# Antibody swaps against ThiS

The target was the thiamine biosynthesis protein ThiS.

Target sequence: MEILLNGEIYKIPENYALSDLIMRLNLQEKRIAVEINEDIIPRSQYIHRCLQSGDKVEIVHAIGGGSN

Starting antibody Fv, numbered sequentially along each chain: VH: QVQLVQSGAEVKKPGASVKVSCKASGYTYPNDEISWVRQAPGQGIEWMGWIILYDGATNYAQKVQGRVTMTTDRSTSTAYMDLRSLRSDDTAVYYCARDRLVFSLGGSTRISFYVWGQGTTVTVSS VL: DVVMTQSPLSLPVTLGQPASISCRSSQSSLLFGVNNYLNWFQQRPGQSPRRLIYKVSNRDSGVPDRFSGSGSGTDFTLKISRVEAEDVGFYYCMQLLDSTYTFGGGTKVEIK

Structure prediction before any mutation:
Amino acid sequence: MEILLNGEIYKIPENYALSDLIMRLNLQEKRIAVEINEDIIPRSQYIHRCLQSGDKVEIVHAIGGGSN
Amino acid sequence: QVQLVQSGAEVKKPGASVKVSCKASGYTYPNDEISWVRQAPGQGIEWMGWIILYDGATNYAQKVQGRVTMTTDRSTSTAYMDLRSLRSDDTAVYYCARDRLVFSLGGSTRISFYVWGQGTTVTVSS
Amino acid sequence: DVVMTQSPLSLPVTLGQPASISCRSSQSSLLFGVNNYLNWFQQRPGQSPRRLIYKVSNRDSGVPDRFSGSGSGTDFTLKISRVEAEDVGFYYCMQLLDSTYTFGGGTKVEIK
């Protein structure tokens, strides 16, 4: 199945959780913010959020050079 | 620079199996994907399936579903395509080709089939 | 299943003249509101294919600017503005849709 990840088509297996994607991208130790279809997903929910075909996933730094 | 080196030519009889290898030289990325395609003599290119190097997840073309198995060995940077129950119309040059998802927290870029192996000729004859 | 139809199957051209290759998909791949993931490949005799164009119109690194891609929806075109002797070979379109790749049937470009 396919998702849009930070503006690009990304292939994923069936029954893939957001936590699986985070581990595949090696982001488990980084401070990030995740949106799926414009909804913010809290880190505590990564393991529970099953990705679906057509999901628009945005992953950004939670603590970048932005001081606010 | 990544290069893909495939195993040598094979001659098989109908009903046999063939296993083609595809070894990446240079740096290996776990998020890369390998596709297998084939080209029968004088014919076009047919996609057979892909495998994700990180977790071994696969997707096979319907025409070869049930006869093909794709695997990886991360320790040797090698992908394999095993085609069983060979028929004469499986005679082709088999290619591996590599996809990369270039992930960035500011954006991503998919680079599909950016490098190809040299091809492996498989001949199936009685 | 997606079907990719290329035309013409054979394209004899005169050196220095333009060439145009058409590719039609049986299905659009406008996923997520983005353009189709359509690629063009060149295969010279006895060689592995190489990518020329990705995402409809983007030239790959090292591809001469005489190659251009265009199209939308289900209809796509590869153009060579001035054919050179090194352009002889087969050309294939390929679409990514629903986690599968589908190639067109190919177009043979040759010098007449």

All structures and binding changes here were predicted by computation, not observed in experiments.

## Step 1: VH L101H + S108E + R110V

All three swaps fell in CDR-H3. VH L101 lay against target E8 and Y10, and VH S108 hydrogen-bonded to target L5 and N6. VH R110 bonded to target E8 and I9, with its positive charge close to target K11.

Predicted binding was weaker, and the starting antibody remained the working design. The variant could not be placed reliably on the target. A glutamate at VH 108 may have been repelled by target E8, though the swaps were not tested separately.

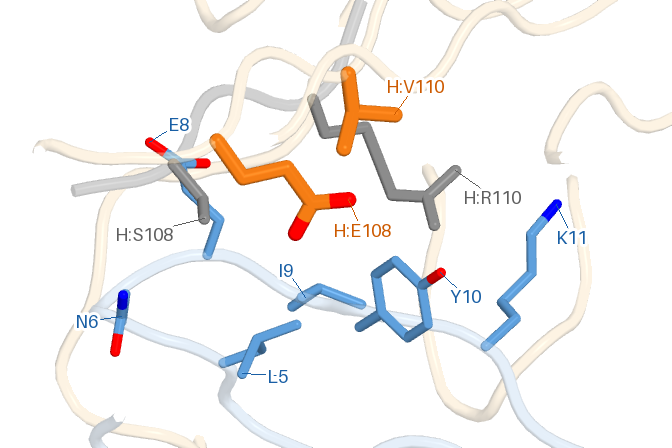
VH S108E and R110V near target L5, N6, E8, I9 and K11, with old side chains gray, new ones orange and target residues blue. The close-ups each come from a single predicted structure, whose polar contacts are dashed; the description keeps to bonds found in a majority of the models.

## Step 2: VH W50Y + F103Y + L105H

VH W50, in CDR-H2, rested against target K11. In CDR-H3, F103 touched target L5, N6, L25 and L27, while L105 covered target I59, V60 and H61.

The swaps gave weaker predicted binding and were dropped. No dependable pose emerged. Both CDR-H3 swaps brought polar groups to a largely hydrophobic surface, where shedding their water may have been costly.

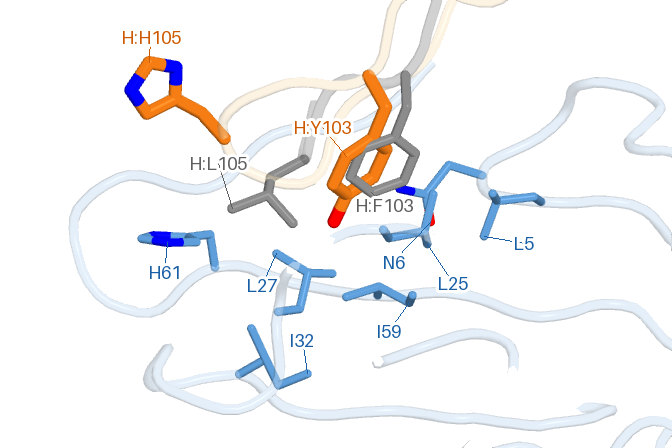
VH F103Y and L105H beside target L5, L25, L27, I59 and H61.

## Step 3: VL N35D + Y37W + L96Y

In CDR-L1, N35 had no lasting contact, while Y37 touched and hydrogen-bonded to target E8 and I9. L96, in CDR-L3, leaned on target I9.

Predicted binding became stronger, making this the working design. VL Y96 hydrogen-bonded to target E2 and lay against E2 and K11. VL W37 kept contact with target I9 without the old hydrogen bonds, and VL D35 grazed target G7. Elsewhere, VH N31 gained a bond to target Y10, and VL S99 lost its backbone bond to target E2. The larger rings probably covered this strand surface better, with tyrosine adding a polar anchor.

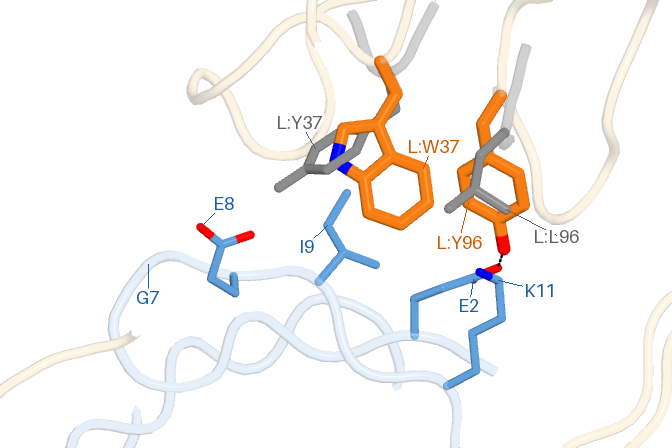
VL L96Y and Y37W with target E2, E8, I9 and K11.

## Step 4: VH D55Q + VL F32W + VL Y96P

VH D55, in CDR-H2, touched target P13, hydrogen-bonded to Y16 and formed a salt bridge with R24. VL F32, in CDR-L1, nestled among target E2, I3, L4, I9 and G54. VL Y96 held target E2 and K11.

This set was discarded, as predicted binding was far weaker. Its pose was uncertain. Glutamine cannot form a salt bridge, proline lacks tyrosine's reach and hydroxyl, and tryptophan may have crowded the VL 32 site, so any of them could have contributed.

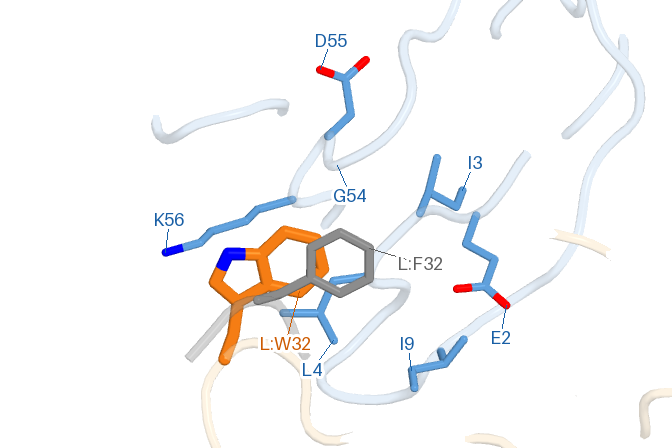
VL F32W among target E2, I3, L4, I9 and G54.

## Step 5: VH P30S + VH F103W + VL Y101M

VH P30, in CDR-H1, only brushed target R24. VH F103 sat on target L5, L25 and L27, and VL Y101, in CDR-L3, hydrogen-bonded to target K11.

Predicted binding came out weaker, leaving the working design unchanged. The model settled on no clear arrangement. Plausible costs were extra bulk at VH 103 and the missing hydroxyl at VL 101.

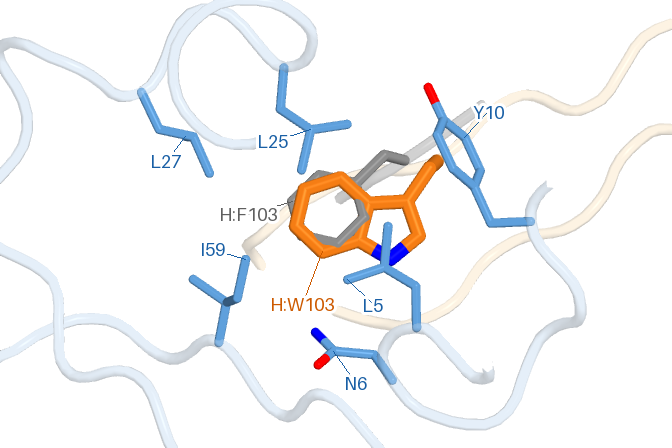
VH F103W near target L5, L25 and L27.

## Step 6: VH W50Q + VH V102M + VL V34S

VH W50 flanked target K11, VH V102 in CDR-H3 had no regular partner, and VL V34 in CDR-L1 touched target L4.

The result was weaker predicted binding, and the swaps were set aside. The antibody shifted: VH Q50 and M102 made no steady contact, and VL S34 just reached target G7. VH E33 stopped leaning on target K11, while nearby VH residues met target M23, R24 and L25. Removing nonpolar support from target K11 and L4 may have allowed the slide.

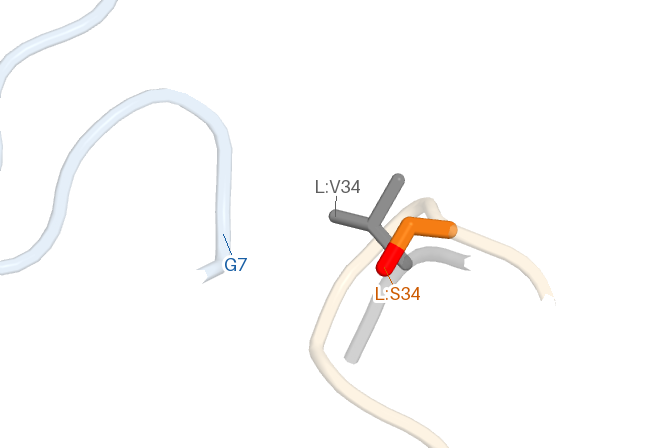
VL V34S near target G7, with the old binder laid onto the new pose.

## Step 7: VH L53P + A57I + F103I

In CDR-H2, L53 made no steady contact and A57 touched target P13. VH F103 still occupied target L5, L25 and L27.

Predicted binding was far stronger, and the variant became the working design. VH I57 spanned target K11, I12 and P13, while VH I103 settled against target L5, N6 and E8. VH P53 stayed clear of the target, and VH N31 lost its bond to target Y10. Isoleucine likely filled room that alanine had left at VH 57 and fitted more compactly at VH 103. Proline may also have stiffened CDR-H2.

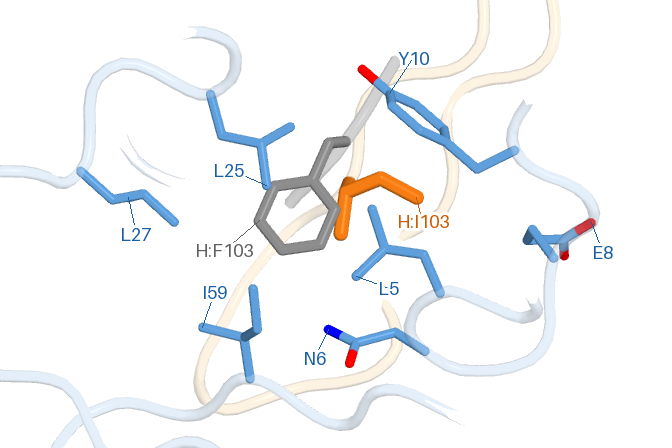
VH F103I with target L5, N6, E8, L25 and L27.

## Step 8: VH I103F + VL W37Y + VL Y96E

VH I103 contacted target L5, N6 and E8, and VL W37 covered target L4 and I9. VL Y96 bonded to target E2 and also touched I9 and K11.

Weaker predicted binding meant the swaps were not kept. VH F103 returned to target L25 and L27, VL Y37 regained its bonds to target E8 and I9, and CDR-H3 added backbone bonds. VL E96 formed a salt bridge with target K11 but sat near the like-charged E2. That repulsion and the lost ring coverage may have outweighed the new bonds.

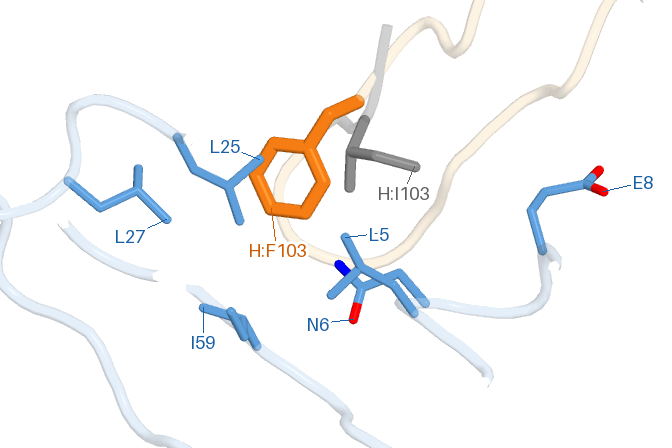
VH I103F beside target L5, N6, E8, L25 and L27.

## Step 9: VH I103M + VH R110K + VL F32K

VH I103 lay along target L5, N6 and E8, and VH R110 now formed a salt bridge with target E8. VL F32 touched target E2, I3, L4, G54 and K56.

Predicted binding turned far weaker, so the working design stood. No trustworthy pose was found. Lysine at VL 32 was a reasonable suspect, since it put a charge in a partly hydrophobic site beside target K56.

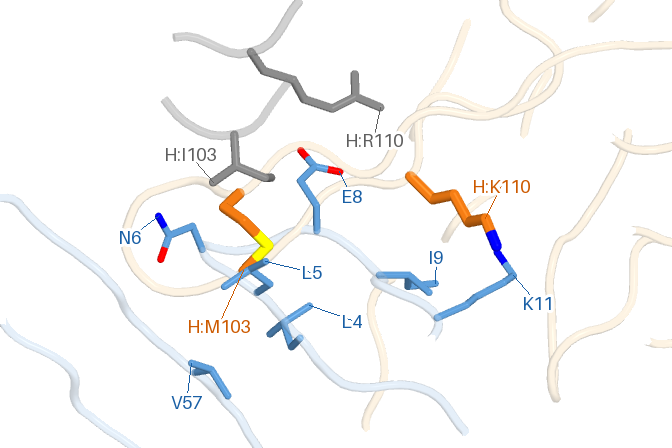
VH I103M and R110K near target L5, N6, E8 and K11, with the variant laid onto the earlier pose.

## Step 10: VH E33Q + VL W37Y + VL Y96H

VH E33, in CDR-H1, made a salt bridge with target K11. VL W37 rested on target L4 and I9, and VL Y96 on target E2, I9 and K11.

With far weaker predicted binding, the variant went no further. The pose moved, VH Q33 lost hold of the target, and VH I52 left target K11. VL Y37 bonded to target E8, which VL H96 also touched. Losing both a countercharge and a tyrosine around target K11 probably loosened a central anchor.

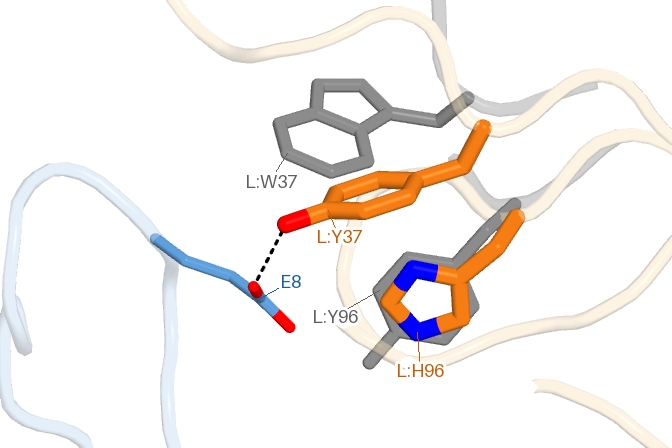
VL Y96H and W37Y near target E8, with the old binder laid onto the new pose.

## Step 11: VH L105E + VL W37L + VL Y101W

VH L105 sat against target L27, I59 and H61. VL W37 touched target L4 and I9, and VL Y101 bonded to target K11.

Binding was predicted to be weaker, and none of the swaps was retained. VH E105 made a backbone bond to target H61 but left L27 and I59. VL L37 reached only target I9, and VL W101 had no stable contact. Reduced hydrophobic coverage and the lost bond to target K11 were the likely costs.

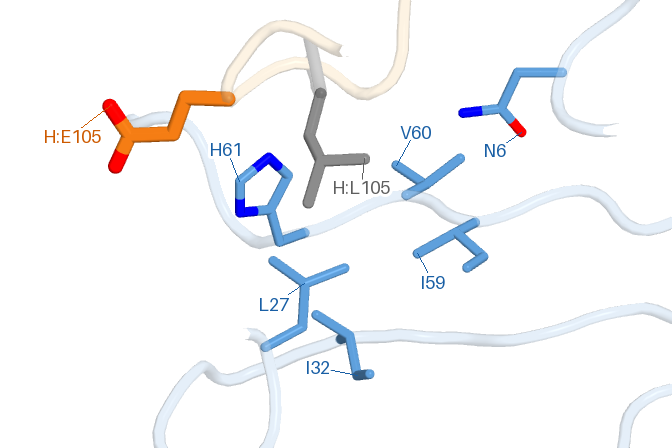
VH L105E with target L27, I59 and H61.

## Step 12: VH N31Y + VL Y96F + VL Y101S

VH N31, in CDR-H1, hydrogen-bonded to the side chain and backbone of target R24. VL Y96 and Y101 bonded to target E2 and K11, respectively.

The swaps were rejected for far weaker predicted binding. The complex could not be modelled with confidence. Phenylalanine lacks a hydroxyl, serine is probably too short to replace tyrosine, and a ring at VH 31 may not have fitted, so several polar links were at risk together.

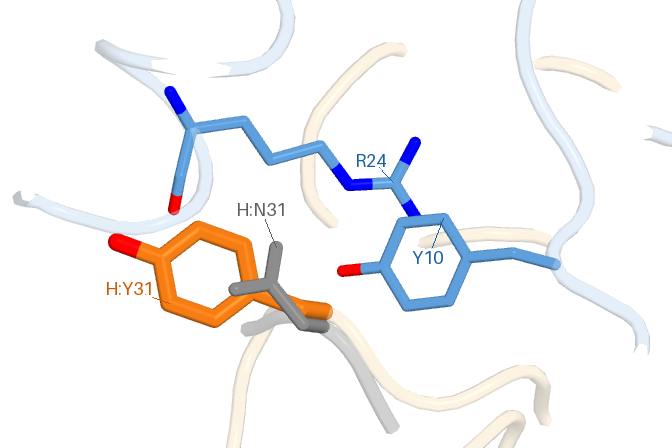
VH N31Y near target Y10 and R24, with the variant laid onto the earlier pose.

## Step 13: VH L105F + R110S + F113T

In CDR-H3, L105 touched target L27, I59 and H61, R110 paired with target E8, and F113 had no consistent contact.

Stronger predicted binding made this the working design. VH F105 extended its coverage to target L25 and made a backbone hydrogen bond with H61. VH S110 still touched target E8, and VH T113 remained out of contact. VH N31 bonded to target Y10 again, and VL F32 reached target I9. The larger ring probably suited the hydrophobic patch, and the salt bridge from VH 110 was dispensable in this combination.

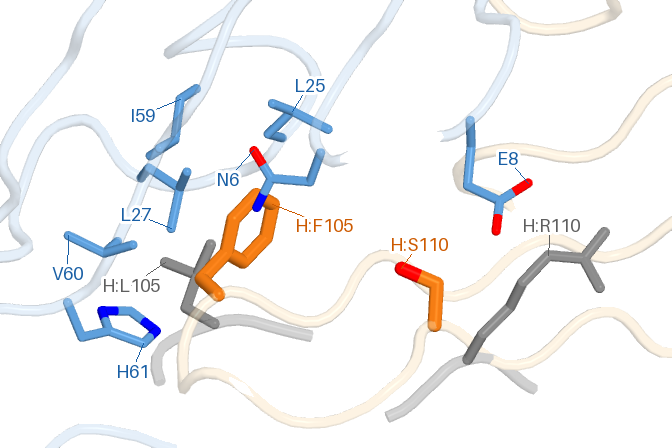
VH L105F and R110S with target E8, L25, L27, I59 and H61.

## Step 14: VH I57L + VH L101I + VL W37Y

VH I57 spanned target K11, I12 and P13, VH L101 touched target E8, and VL W37 covered target L4 and I9.

Predicted binding was weaker, and the working design was retained. VH I101 kept its contact, but VH L57 missed target P13 and VL Y37 missed target L4. VH D55 also let go of target Y16, and VH N31 of target Y10. Even these conservative swaps appeared to spoil a close fit.

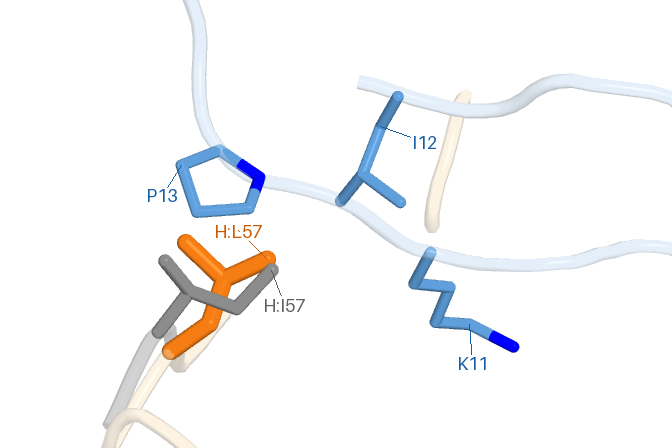
VH I57L beside target K11, I12 and P13.

## Step 15: VL G33D + D35N + V56A

G33 and D35 in CDR-L1 and V56 in CDR-L2 all lacked steady contact with the target.

Predicted binding was essentially unchanged, and the swaps were not carried forward. VL N35 skimmed target G7, the other two stayed clear, and VH N31 switched from target Y10 to R24. These VL positions were probably too peripheral to matter much.

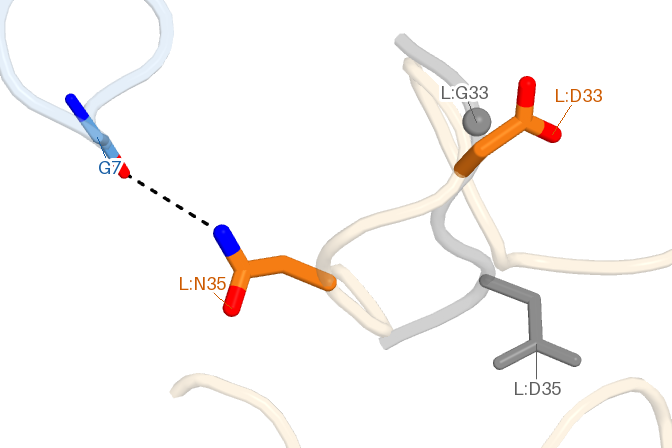
VL D35N and G33D near target G7, with the old binder laid onto the new pose.

## Step 16: VH I52Y + VL W37M + VL K55N

VH I52, in CDR-H2, flanked target K11, and VL W37 lay on target L4 and I9. VL K55, in CDR-L2, formed a salt bridge with target E8 and bonded to the G7 backbone.

Far weaker predicted binding ruled the variant out. VH Y52 touched target K11 and R24, but VH E33 and I57 no longer pressed against K11. VL M37 kept only target I9, and VL N55 offered target E8 just a neutral hydrogen bond. Crowding around target K11 and the lost charge pair may both have hurt.

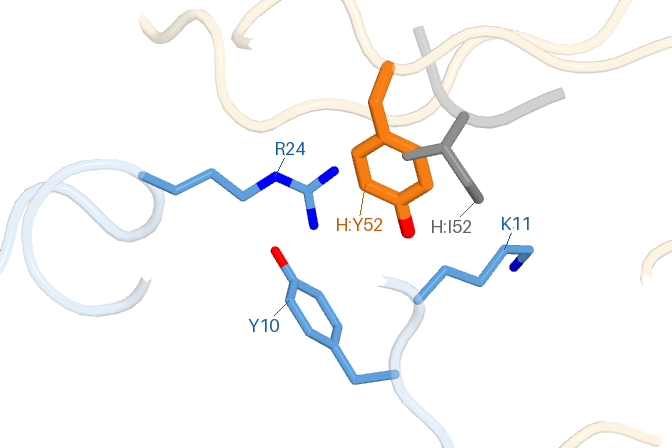
VH I52Y with target Y10, K11 and R24.

## The resulting design

The best design was that of step 13, with a confidently modelled interface and far stronger predicted binding than the start. It carried VH L53P + A57I + F103I + L105F + R110S + F113T and VL N35D + Y37W + L96Y.

Final sequence: VH: QVQLVQSGAEVKKPGASVKVSCKASGYTYPNDEISWVRQAPGQGIEWMGWIIPYDGITNYAQKVQGRVTMTTDRSTSTAYMDLRSLRSDDTAVYYCARDRLVISFGGSTSISTYVWGQGTTVTVSS VL: DVVMTQSPLSLPVTLGQPASISCRSSQSSLLFGVDNWLNWFQQRPGQSPRRLIYKVSNRDSGVPDRFSGSGSGTDFTLKISRVEAEDVGFYYCMQYLDSTYTFGGGTKVEIK

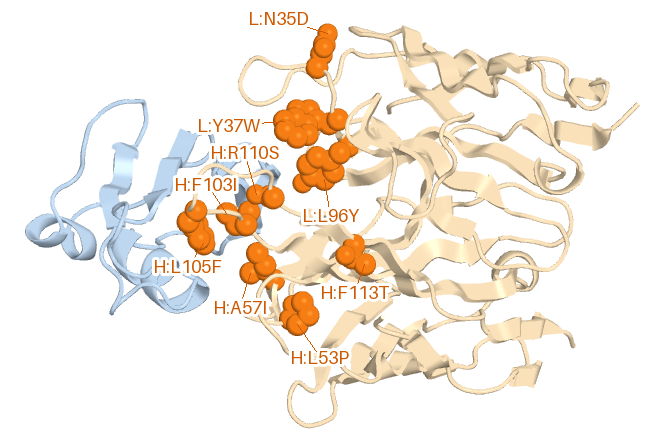
The whole final complex, with the target pale blue, the binder pale orange and side chains differing from the start as orange spheres.

## What the predictions favored against ThiS

Because swaps came in groups, these preferences were inferred from patterns across steps.

The predictions favored enclosing target K11, with an acid at VH 33, a tyrosine hydroxyl at VL 101, and nonpolar walls from VH W50, I52 and I57. Target E8 was paired with VL K55, and target Y16 and R24 with VH D55. Tyrosine at VL 96 linked target E2, I9 and K11, and every set that replaced it had weaker predicted binding.

Hydrophobic sites called for particular shapes: phenylalanine at VL 32 and tryptophan at VL 37 over target L4 and I9, compact isoleucine at VH 103 by target L5, and phenylalanine at VH 105 across target L25, L27, I59 and H61. Serine sufficed at VH 110, and VL 33, 35 and 56 appeared tolerant.

The predictions argued against polar or charged side chains on the hydrophobic patches, rings at VH 103, an acid beside target E2, and removing the charges that faced target K11 and R24 or VL K55's charge at target E8. Extra hydrogen bonds did not appear to make up for lost nonpolar fit.